The target is the putative zinc ribbon domain-containing protein.

Target sequence: MKKYKTCQSCGMPLSKDELGGGTEKDGSKSTKYCSHCYMNGEFTQNITAIEMQKFVQNHMIENMKMPKFIAKFFSRGIPKLERWN

Starting nanobody, numbered sequentially along its chain: ELQLVESGGGLVQAGGSLTVSCAASGFRVSDHNMGWSRQAPGKERELVAGINPAGETVYADTVKGRFTISRDNAKNTLYLQMNSLKPEDTAMYYCARFDKGLSKSTKFQYWGQGTQVTVSG

The predicted pose of the binder on its target:
């Protein structure tokens, strides 16, 4: 029913996931979570929303050389994603 | 295929105003973190304005109060309204998309070709 455009765990655009989404326990593709966050019916990281936000911020800073205040701004929506609520 | 095409640049007098536009295709601007960056000759590229899917905005201190980022979701277009322009604002202005994620092999930044803004006086 609900169509997700971004991973409801880390915010990655699902269309950019080379594996076509995470996997459920039966091997079918998730429509909600990307392959980096969700495999075999489980989240790959047992962490809090705040910890996920920090991981994404650090990824933006290190891999995109993004200034910290911009990375904070662009990652502030992560705690609102469905996984964390 | 993802494309970002900037337009609306030109020559303007100091104190003047100008709006630059970015037409996007291959994705919806309202679904992504978007922004405007600029690069002056001999300088590093700097982000001057950003907008997230919720419509919240961020501005660099050098342009806060003078520049306004906005989008028209029906036209899939991003705008930067620039007021009270100064010679220091002279730069190539780039529309950009910034993705979230944890993958190291995925491209997370997308840029257009840029549009030149020149402020004289």
């Amino acid at each position: 029913m609900k169509k997700y455009k971004t991973c409801q765990s880390c915010g990655m655009p699902l269309s950019k996931d080379e594996l076509g989404g995470g996997t459920e326990k039966d091997g079918s593709k998730s429509t909600k979570y990307c392959s980096h966050c969700y495999m075999n019916g489980e989240f790959t990281q047992n962490i809090t929303a705040i910890e996920m936000q920090k991981f994404v911020q650090n990824h933006m800073i290190e891999n995109m050389k993004m200034p910290k205040f911009i990375a904070k701004f662009f990652s502030r929506g992560i705690p609102k994603l469905e996984r964390w609520n | 295929e993802l494309q970002l095409v900037e337009s609306g640049g030109g020559l303007v007098q100091a104190g003047g105003s100008l709006t630059v536009s970015c037409a996007a295709s291959g994705f919806r601007v309202s679904d992504h973190n978007m922004g405007w960056s600029r690069q002056a000759p001999g300088k590093e590229r700097e982000l001057v304005a950003g907008i997230n899917p919720a419509g919240e905005t961020v501005y660099a201190d050098t342009v806060k109060g003078r520049f306004t980022i906005s989008r028209d979701n029906a036209k899939n277009t991003l705008y930067l309204q620039m007021n009270s322009l100064k010679p220091e604002d002279t730069a190539m202005y780039y529309c950009a998309r910034f993705d979230k994620g944890l993958s190291k092999s995925t491209k997370f930044q997308y840029w257009g070709q840029g549009t030149q803004v020149t402020v004289s006086g």

All structures and outcomes here are computed predictions, and experiments might show something different.

What happens when L102N puts a polar amide into the nanobody's CDR3? The mutant is inferior by the score, and the starting design remains the current lead. Leu102 rests against the target's Cys10, Met52, Phe55 and Val56, whereas asparagine meets only His36 and Phe55. The binder's Gly101 also loses its backbone hydrogen bond to target His59. An amide probably makes a poor partner for this largely nonpolar patch.

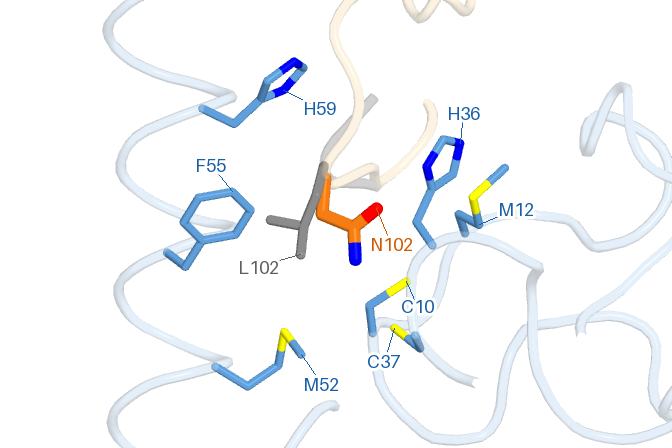
L102N near target Cys10, His36, Met52 and Phe55, with the old side chain gray, the new one orange and target residues blue. Dashes in these pictures mark polar contacts in a single prediction; some don't hold up in repeat predictions, and the text doesn't count them.

How does G50Y, in CDR2, fare? It is far inferior by the score and is dropped. Gly50 only grazes the target's Phe73 and Phe74, and with tyrosine there the complex cannot be modelled reliably. A ring may simply not fit in the space that glycine leaves.

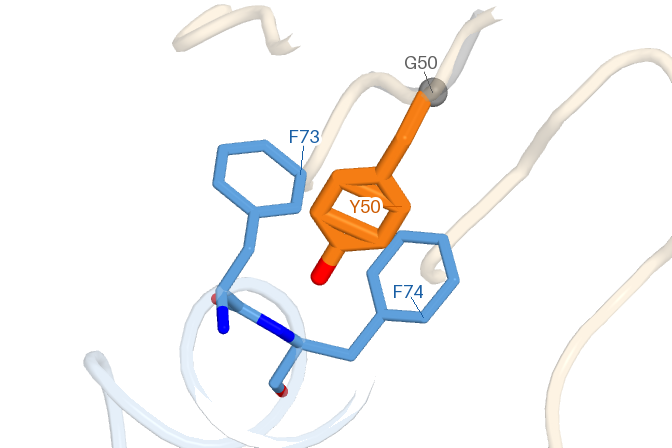
G50Y laid onto the earlier design's pose, beside target Phe73 and Phe74.

And what of G101L, which gives a CDR3 glycine a side chain? By the score it is far inferior, so glycine stays. Gly101 hydrogen-bonds through its backbone to the target's His59, while the mutant has no dependable pose to inspect. The loop may need glycine's small size or its backbone freedom here.

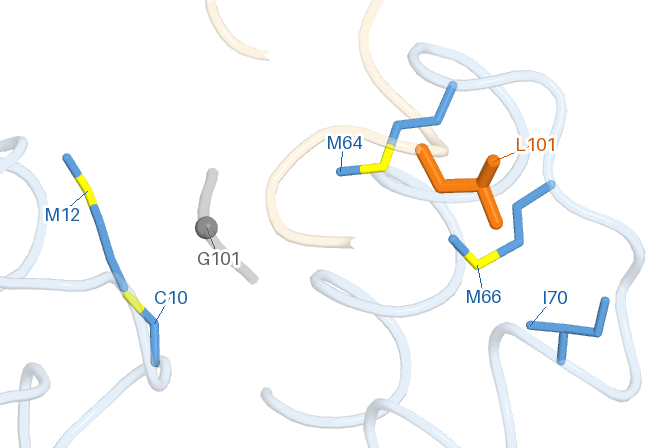
G101L laid onto the earlier design's pose, near target Cys10, Met12, Met64 and Met66.

What comes of two conservative CDR3 replacements, L102I+F108Y? This mutant is superior by the score and becomes the current lead. Ile102 touches the target's His36 in place of leucine's nonpolar patch, and Tyr108 lies against target His59 and Met64 just as phenylalanine does. The backbone hydrogen bond from the binder's Gly101 disappears. These contacts do not explain the gain, and neither replacement can be credited alone.

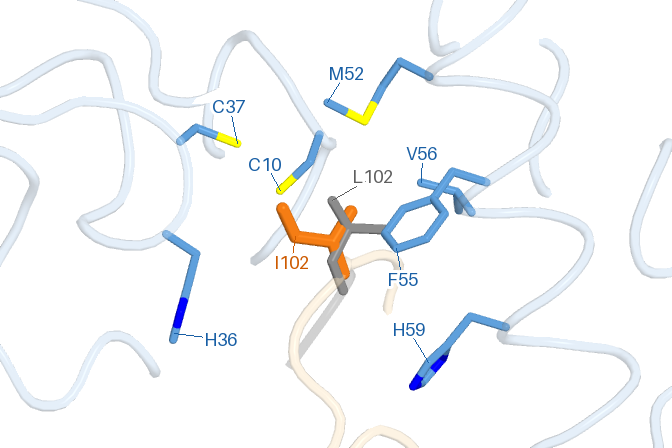
L102I among target Cys10, His36, Met52, Phe55 and Val56.

Does it matter if K100L removes a charge from CDR3? It does: the result is superior by the score, and Leu100 is carried forward. Lys100 sits among the target's Gly11, Val56, Met60 and Ile78, none of which can balance its charge. Leucine keeps those neighbors and adds target Ser75, while the binder's Ile102 reaches target Cys37. Leucine probably fills this greasy pocket without the cost of drawing a charge out of water.

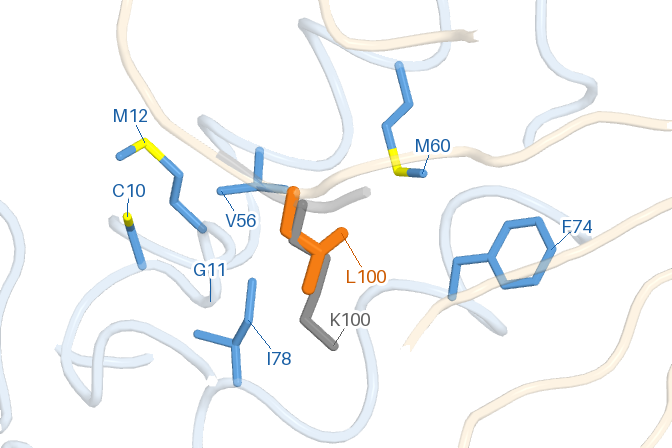
K100L with target Gly11, Val56, Met60 and Ile78.

What does E56W do in CDR2? The mutant is about level by the score, so the current lead keeps Glu56. Glutamate leans on the target's Phe73 and forms a salt bridge with its Arg76. Tryptophan lies against both but cannot form the bridge, so the new packing may roughly repay the lost charge pair.

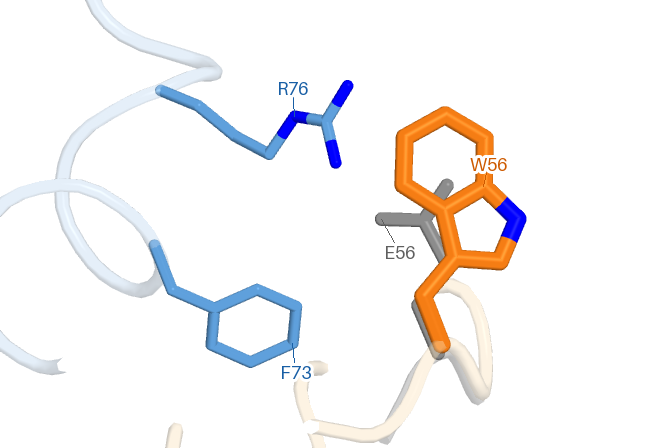
E56W beside target Phe73 and Arg76.

How does the design respond to Y110N, at the end of CDR3? The mutant proves superior by the score and takes over as the current lead. Tyrosine by this stage only brushes the target's Lys16, and asparagine does the same. Elsewhere, the binder's Ile102 gains contact with target Cys10, and its Arg97 comes close to the similarly charged Lys16. The local contacts offer no clear reason, though a small shift of the loop might contribute.

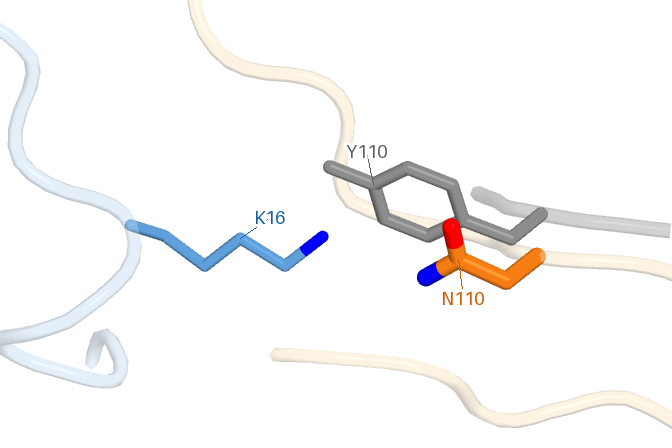
Y110N beside target Lys16.

What if CDR2 becomes more hydrophobic through E56F+V58L? The pair is far inferior by the score and is set aside. Phe56 gives up glutamate's salt bridge to the target's Arg76 and hardly meets its Phe73. Leu58 keeps valine's contacts with target Phe69 and Phe73 but loses Ile70, and the binder's Ile102 leaves target Cys37. Unlike tryptophan, phenylalanine seems to offer nothing in return for the bridge, although either replacement could be responsible.

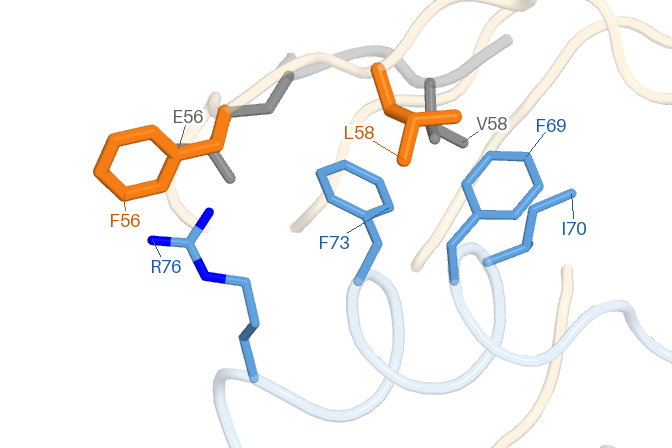
E56F+V58L with target Phe69, Ile70, Phe73 and Arg76.

Where does R97Y, in CDR3, leave the design? It is inferior by the score, and Arg97 stays. Arginine sits near the positive charge of the target's Lys16, whereas tyrosine rests against that lysine and hydrogen-bonds to it. That exchange looks favorable, so it does not account for the result. The binder's Ile102 does lose target Cys37, which may be part of the cost.

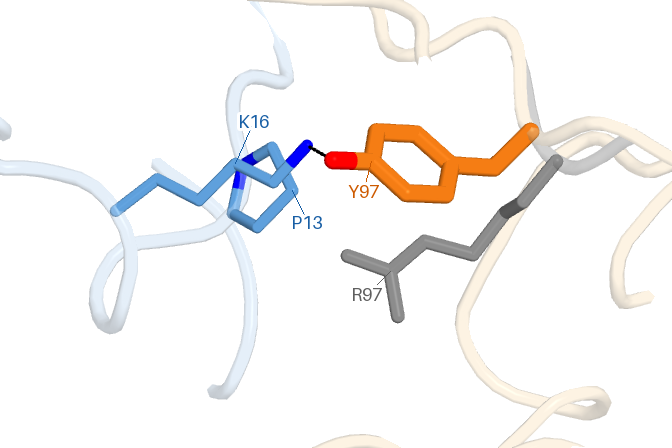
R97Y near target Pro13 and Lys16.

What is the effect of I102W, a larger side chain in CDR3? By the score, tryptophan is far inferior, and isoleucine is retained. Ile102 contacts the target's Cys10, His36, Cys37 and Phe55. Tryptophan trades His36 and Cys37 for Gln45 and Met52, while the binder's Tyr108 loses target His59 and its Leu100 gains target Phe74. The bulky ring plausibly pushes the loop into a less favorable position.

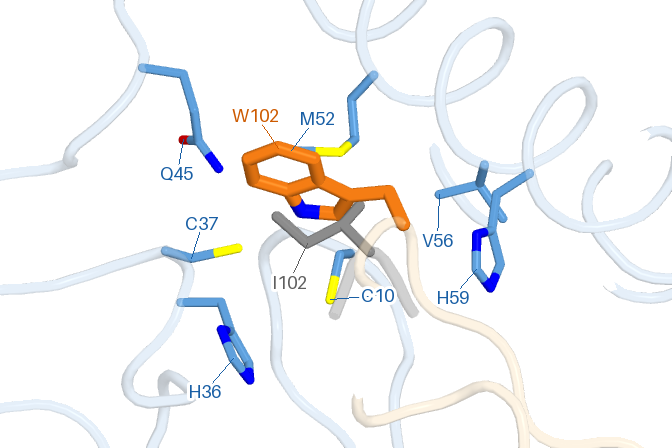
I102W among target Cys10, His36, Cys37, Gln45 and Met52.

What follows when L100G removes a CDR3 side chain? The mutant is far inferior by the score and is not kept. Leucine nestles among the target's Gly11, Val56, Met60, Ser75 and Ile78, while glycine merely skims that region. A new backbone hydrogen bond between binder Gly101 and target Cys10 apparently cannot make up for the emptied pocket.

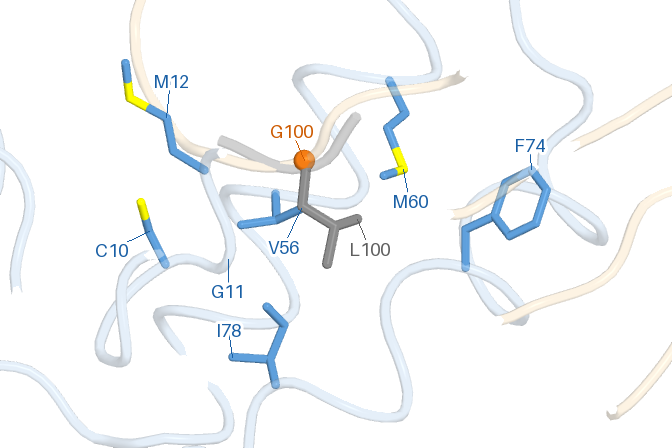
L100G with target Cys10, Gly11, Val56, Met60 and Ile78.

How does V58I+D99M, spanning CDR2 and CDR3, compare? It comes out far inferior by the score, leaving the current lead unchanged. Ile58 holds the target's Phe69 and Phe73 but loses valine's contact with Ile70. Met99 keeps aspartate's contact with target Pro13 and adds Lys16, and the binder's Ile102 swaps target Cys37 for Val56. Removing a negative charge near that lysine may hurt, as may the loss of Ile70, but the two effects cannot be separated.

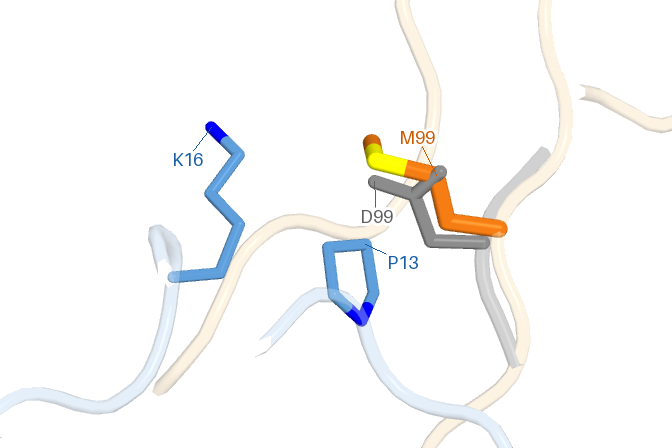
D99M beside target Pro13 and Lys16.

Does S103N, one polar CDR3 residue for another, make a difference? Yes, it is inferior by the score, so serine remains. Both side chains touch and hydrogen-bond to the target's His36, but only Ser103 also makes a backbone hydrogen bond to target His59. The binder's Ile102 and Gln109 lose target Cys37 and Met64, respectively, suggesting that the longer side chain displaces the loop.

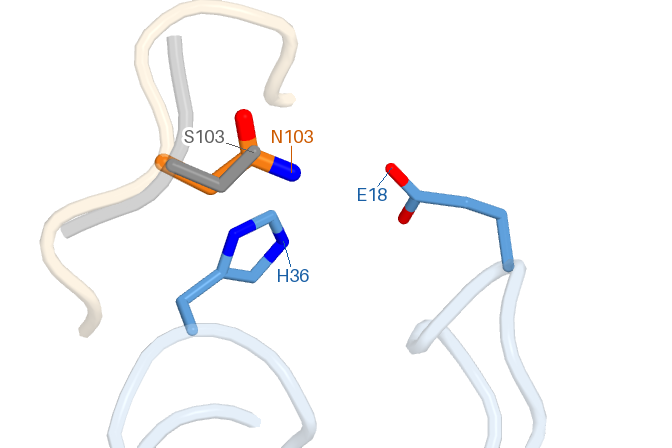
S103N near target Glu18 and His36.

What about N52S+Y108R, which alters both CDR2 and CDR3? This pair is far inferior by the score and is discarded. Ser52 touches the target's Phe73 as asparagine does, but Arg108 finds no lasting partner where tyrosine rests on target His59 and Met64. The binder's Ile102 and Gln109 again lose target Cys37 and Met64, although its Leu100 gains target Phe74. A charge beside methionine is the likelier cause, but neither replacement is tested alone.

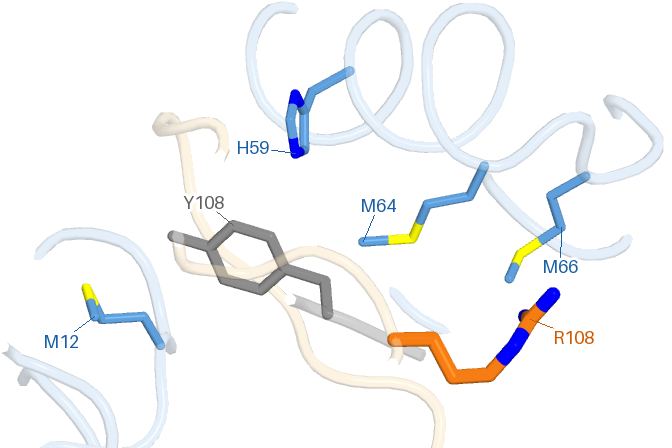
Y108R with target Met12, His59, Met64 and Met66.

And how does Y108L behave at the same CDR3 position? Leucine is superior by the score and joins the current lead. It leaves tyrosine's partners, the target's His59 and Met64, and settles against Met12. The binder's framework Leu47 gains target Pro67, while its Ile102 loses target His36. A compact aliphatic side chain may suit the flexible, nonpolar Met12 better than a ring suits the old site.

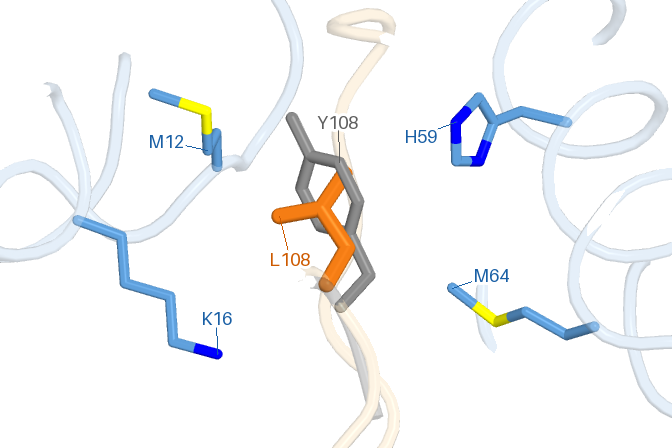
Y108L among target Met12, Lys16, His59 and Met64.

What results from I51L+G101M, in CDR2 and CDR3? The mutant is far inferior by the score, and neither replacement is kept. Binder position 51 stays at the fringe of the interface with either residue. Met101 presses on the target's His59 and Met64, where glycine makes only glancing contacts. The binder's Leu100 and Ile102 gain contacts, but its Leu47, Phe98 and Thr106 lose target Met66, Met64 and Met12, respectively. Together with G101L, this suggests that a large side chain at 101 crowds its neighbors.

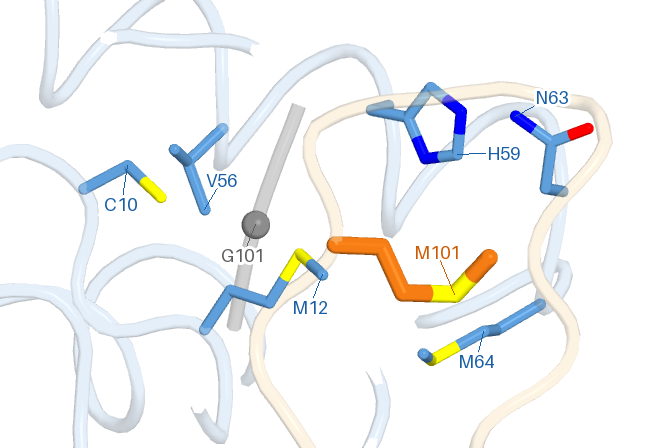
G101M near target Cys10, Met12, His59 and Met64.

How do the CDR3 replacements S103T+N110R turn out? They are inferior by the score, so the current lead stands. Thr103 still touches the target's His36 and keeps the backbone bond to its His59, but lacks serine's hydrogen bond to His36. Asn110 now hydrogen-bonds to target Lys16, whereas arginine has no stable contact, perhaps because like charges repel. Either lost bond could outweigh a new contact between binder Lys104 and target Asn63.

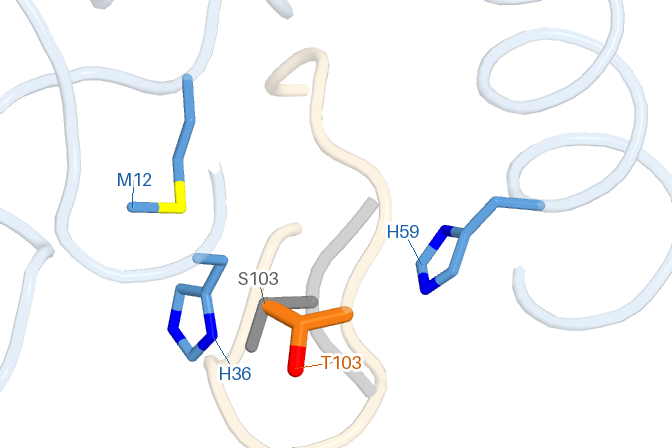
S103T beside target Met12, His36 and His59.

What happens when G50D+L108Y adds an acid to CDR2 and returns tyrosine to CDR3? By the score the mutant is far inferior, and it is dropped. In the current lead, Gly50 lies just within reach of the target's Phe73 and Phe74, and Leu108 rests on its Met12. The mutant yields no trustworthy pose. Since earlier leads accommodate Tyr108, the likelier culprit is Asp50, which would bring bulk and charge next to those rings.

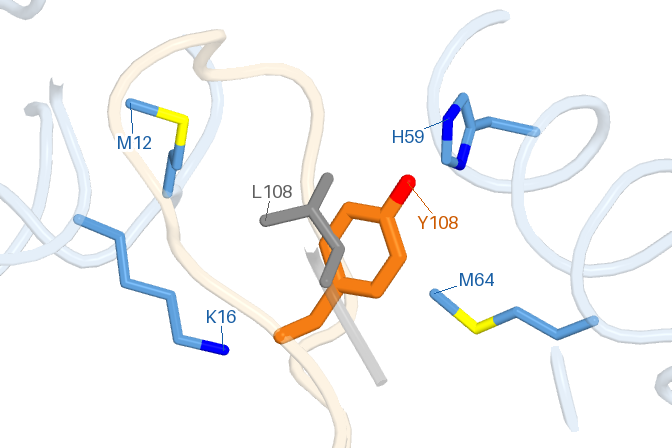
L108Y laid onto the earlier design's pose, near target Met12, Lys16, His59 and Met64.

The best design overall carries K100L+L102I+F108L+Y110N. It is far superior to the start by the score, and its interface is predicted with confidence.

Its sequence: ELQLVESGGGLVQAGGSLTVSCAASGFRVSDHNMGWSRQAPGKERELVAGINPAGETVYADTVKGRFTISRDNAKNTLYLQMNSLKPEDTAMYYCARFDLGISKSTKLQNWGQGTQVTVSG

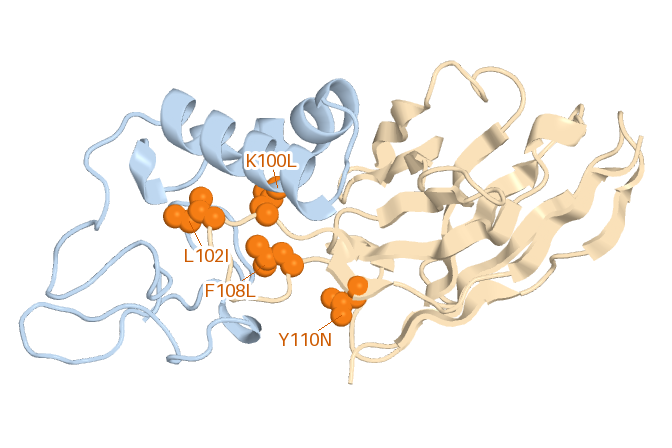
The final complex, with the target pale blue, the binder pale orange and side chains that differ from the start as orange spheres.

So what does this target want from a binder? The predictions favor medium-sized aliphatic side chains in CDR3: Leu100 in the pocket lined by target Val56, Met60 and Ile78, Ile102 against target Cys10, Met52 and Phe55, and Leu108 on target Met12. Small polar residues complete the loop, with Ser103 hydrogen-bonding to target His36 and His59, and Asp99 and Asn110 engaging target Lys16. The binder's Asn33, Leu47, Asn52, Val58 and Phe98 cover the target's nonpolar stretch from Met64 to Phe74. Nearby, binder Glu56 pairs with target Arg76, though tryptophan serves about as well.

The predictions also favor keeping glycine at binder positions 50 and 101, and arginine over tyrosine at 97. They disfavor lysine or glycine at 100, asparagine or tryptophan at 102, and asparagine at 103. With less certainty, because these replacements come in pairs, they also argue against enlarging Val58, removing the charge of Asp99, or placing arginine at 108 or 110.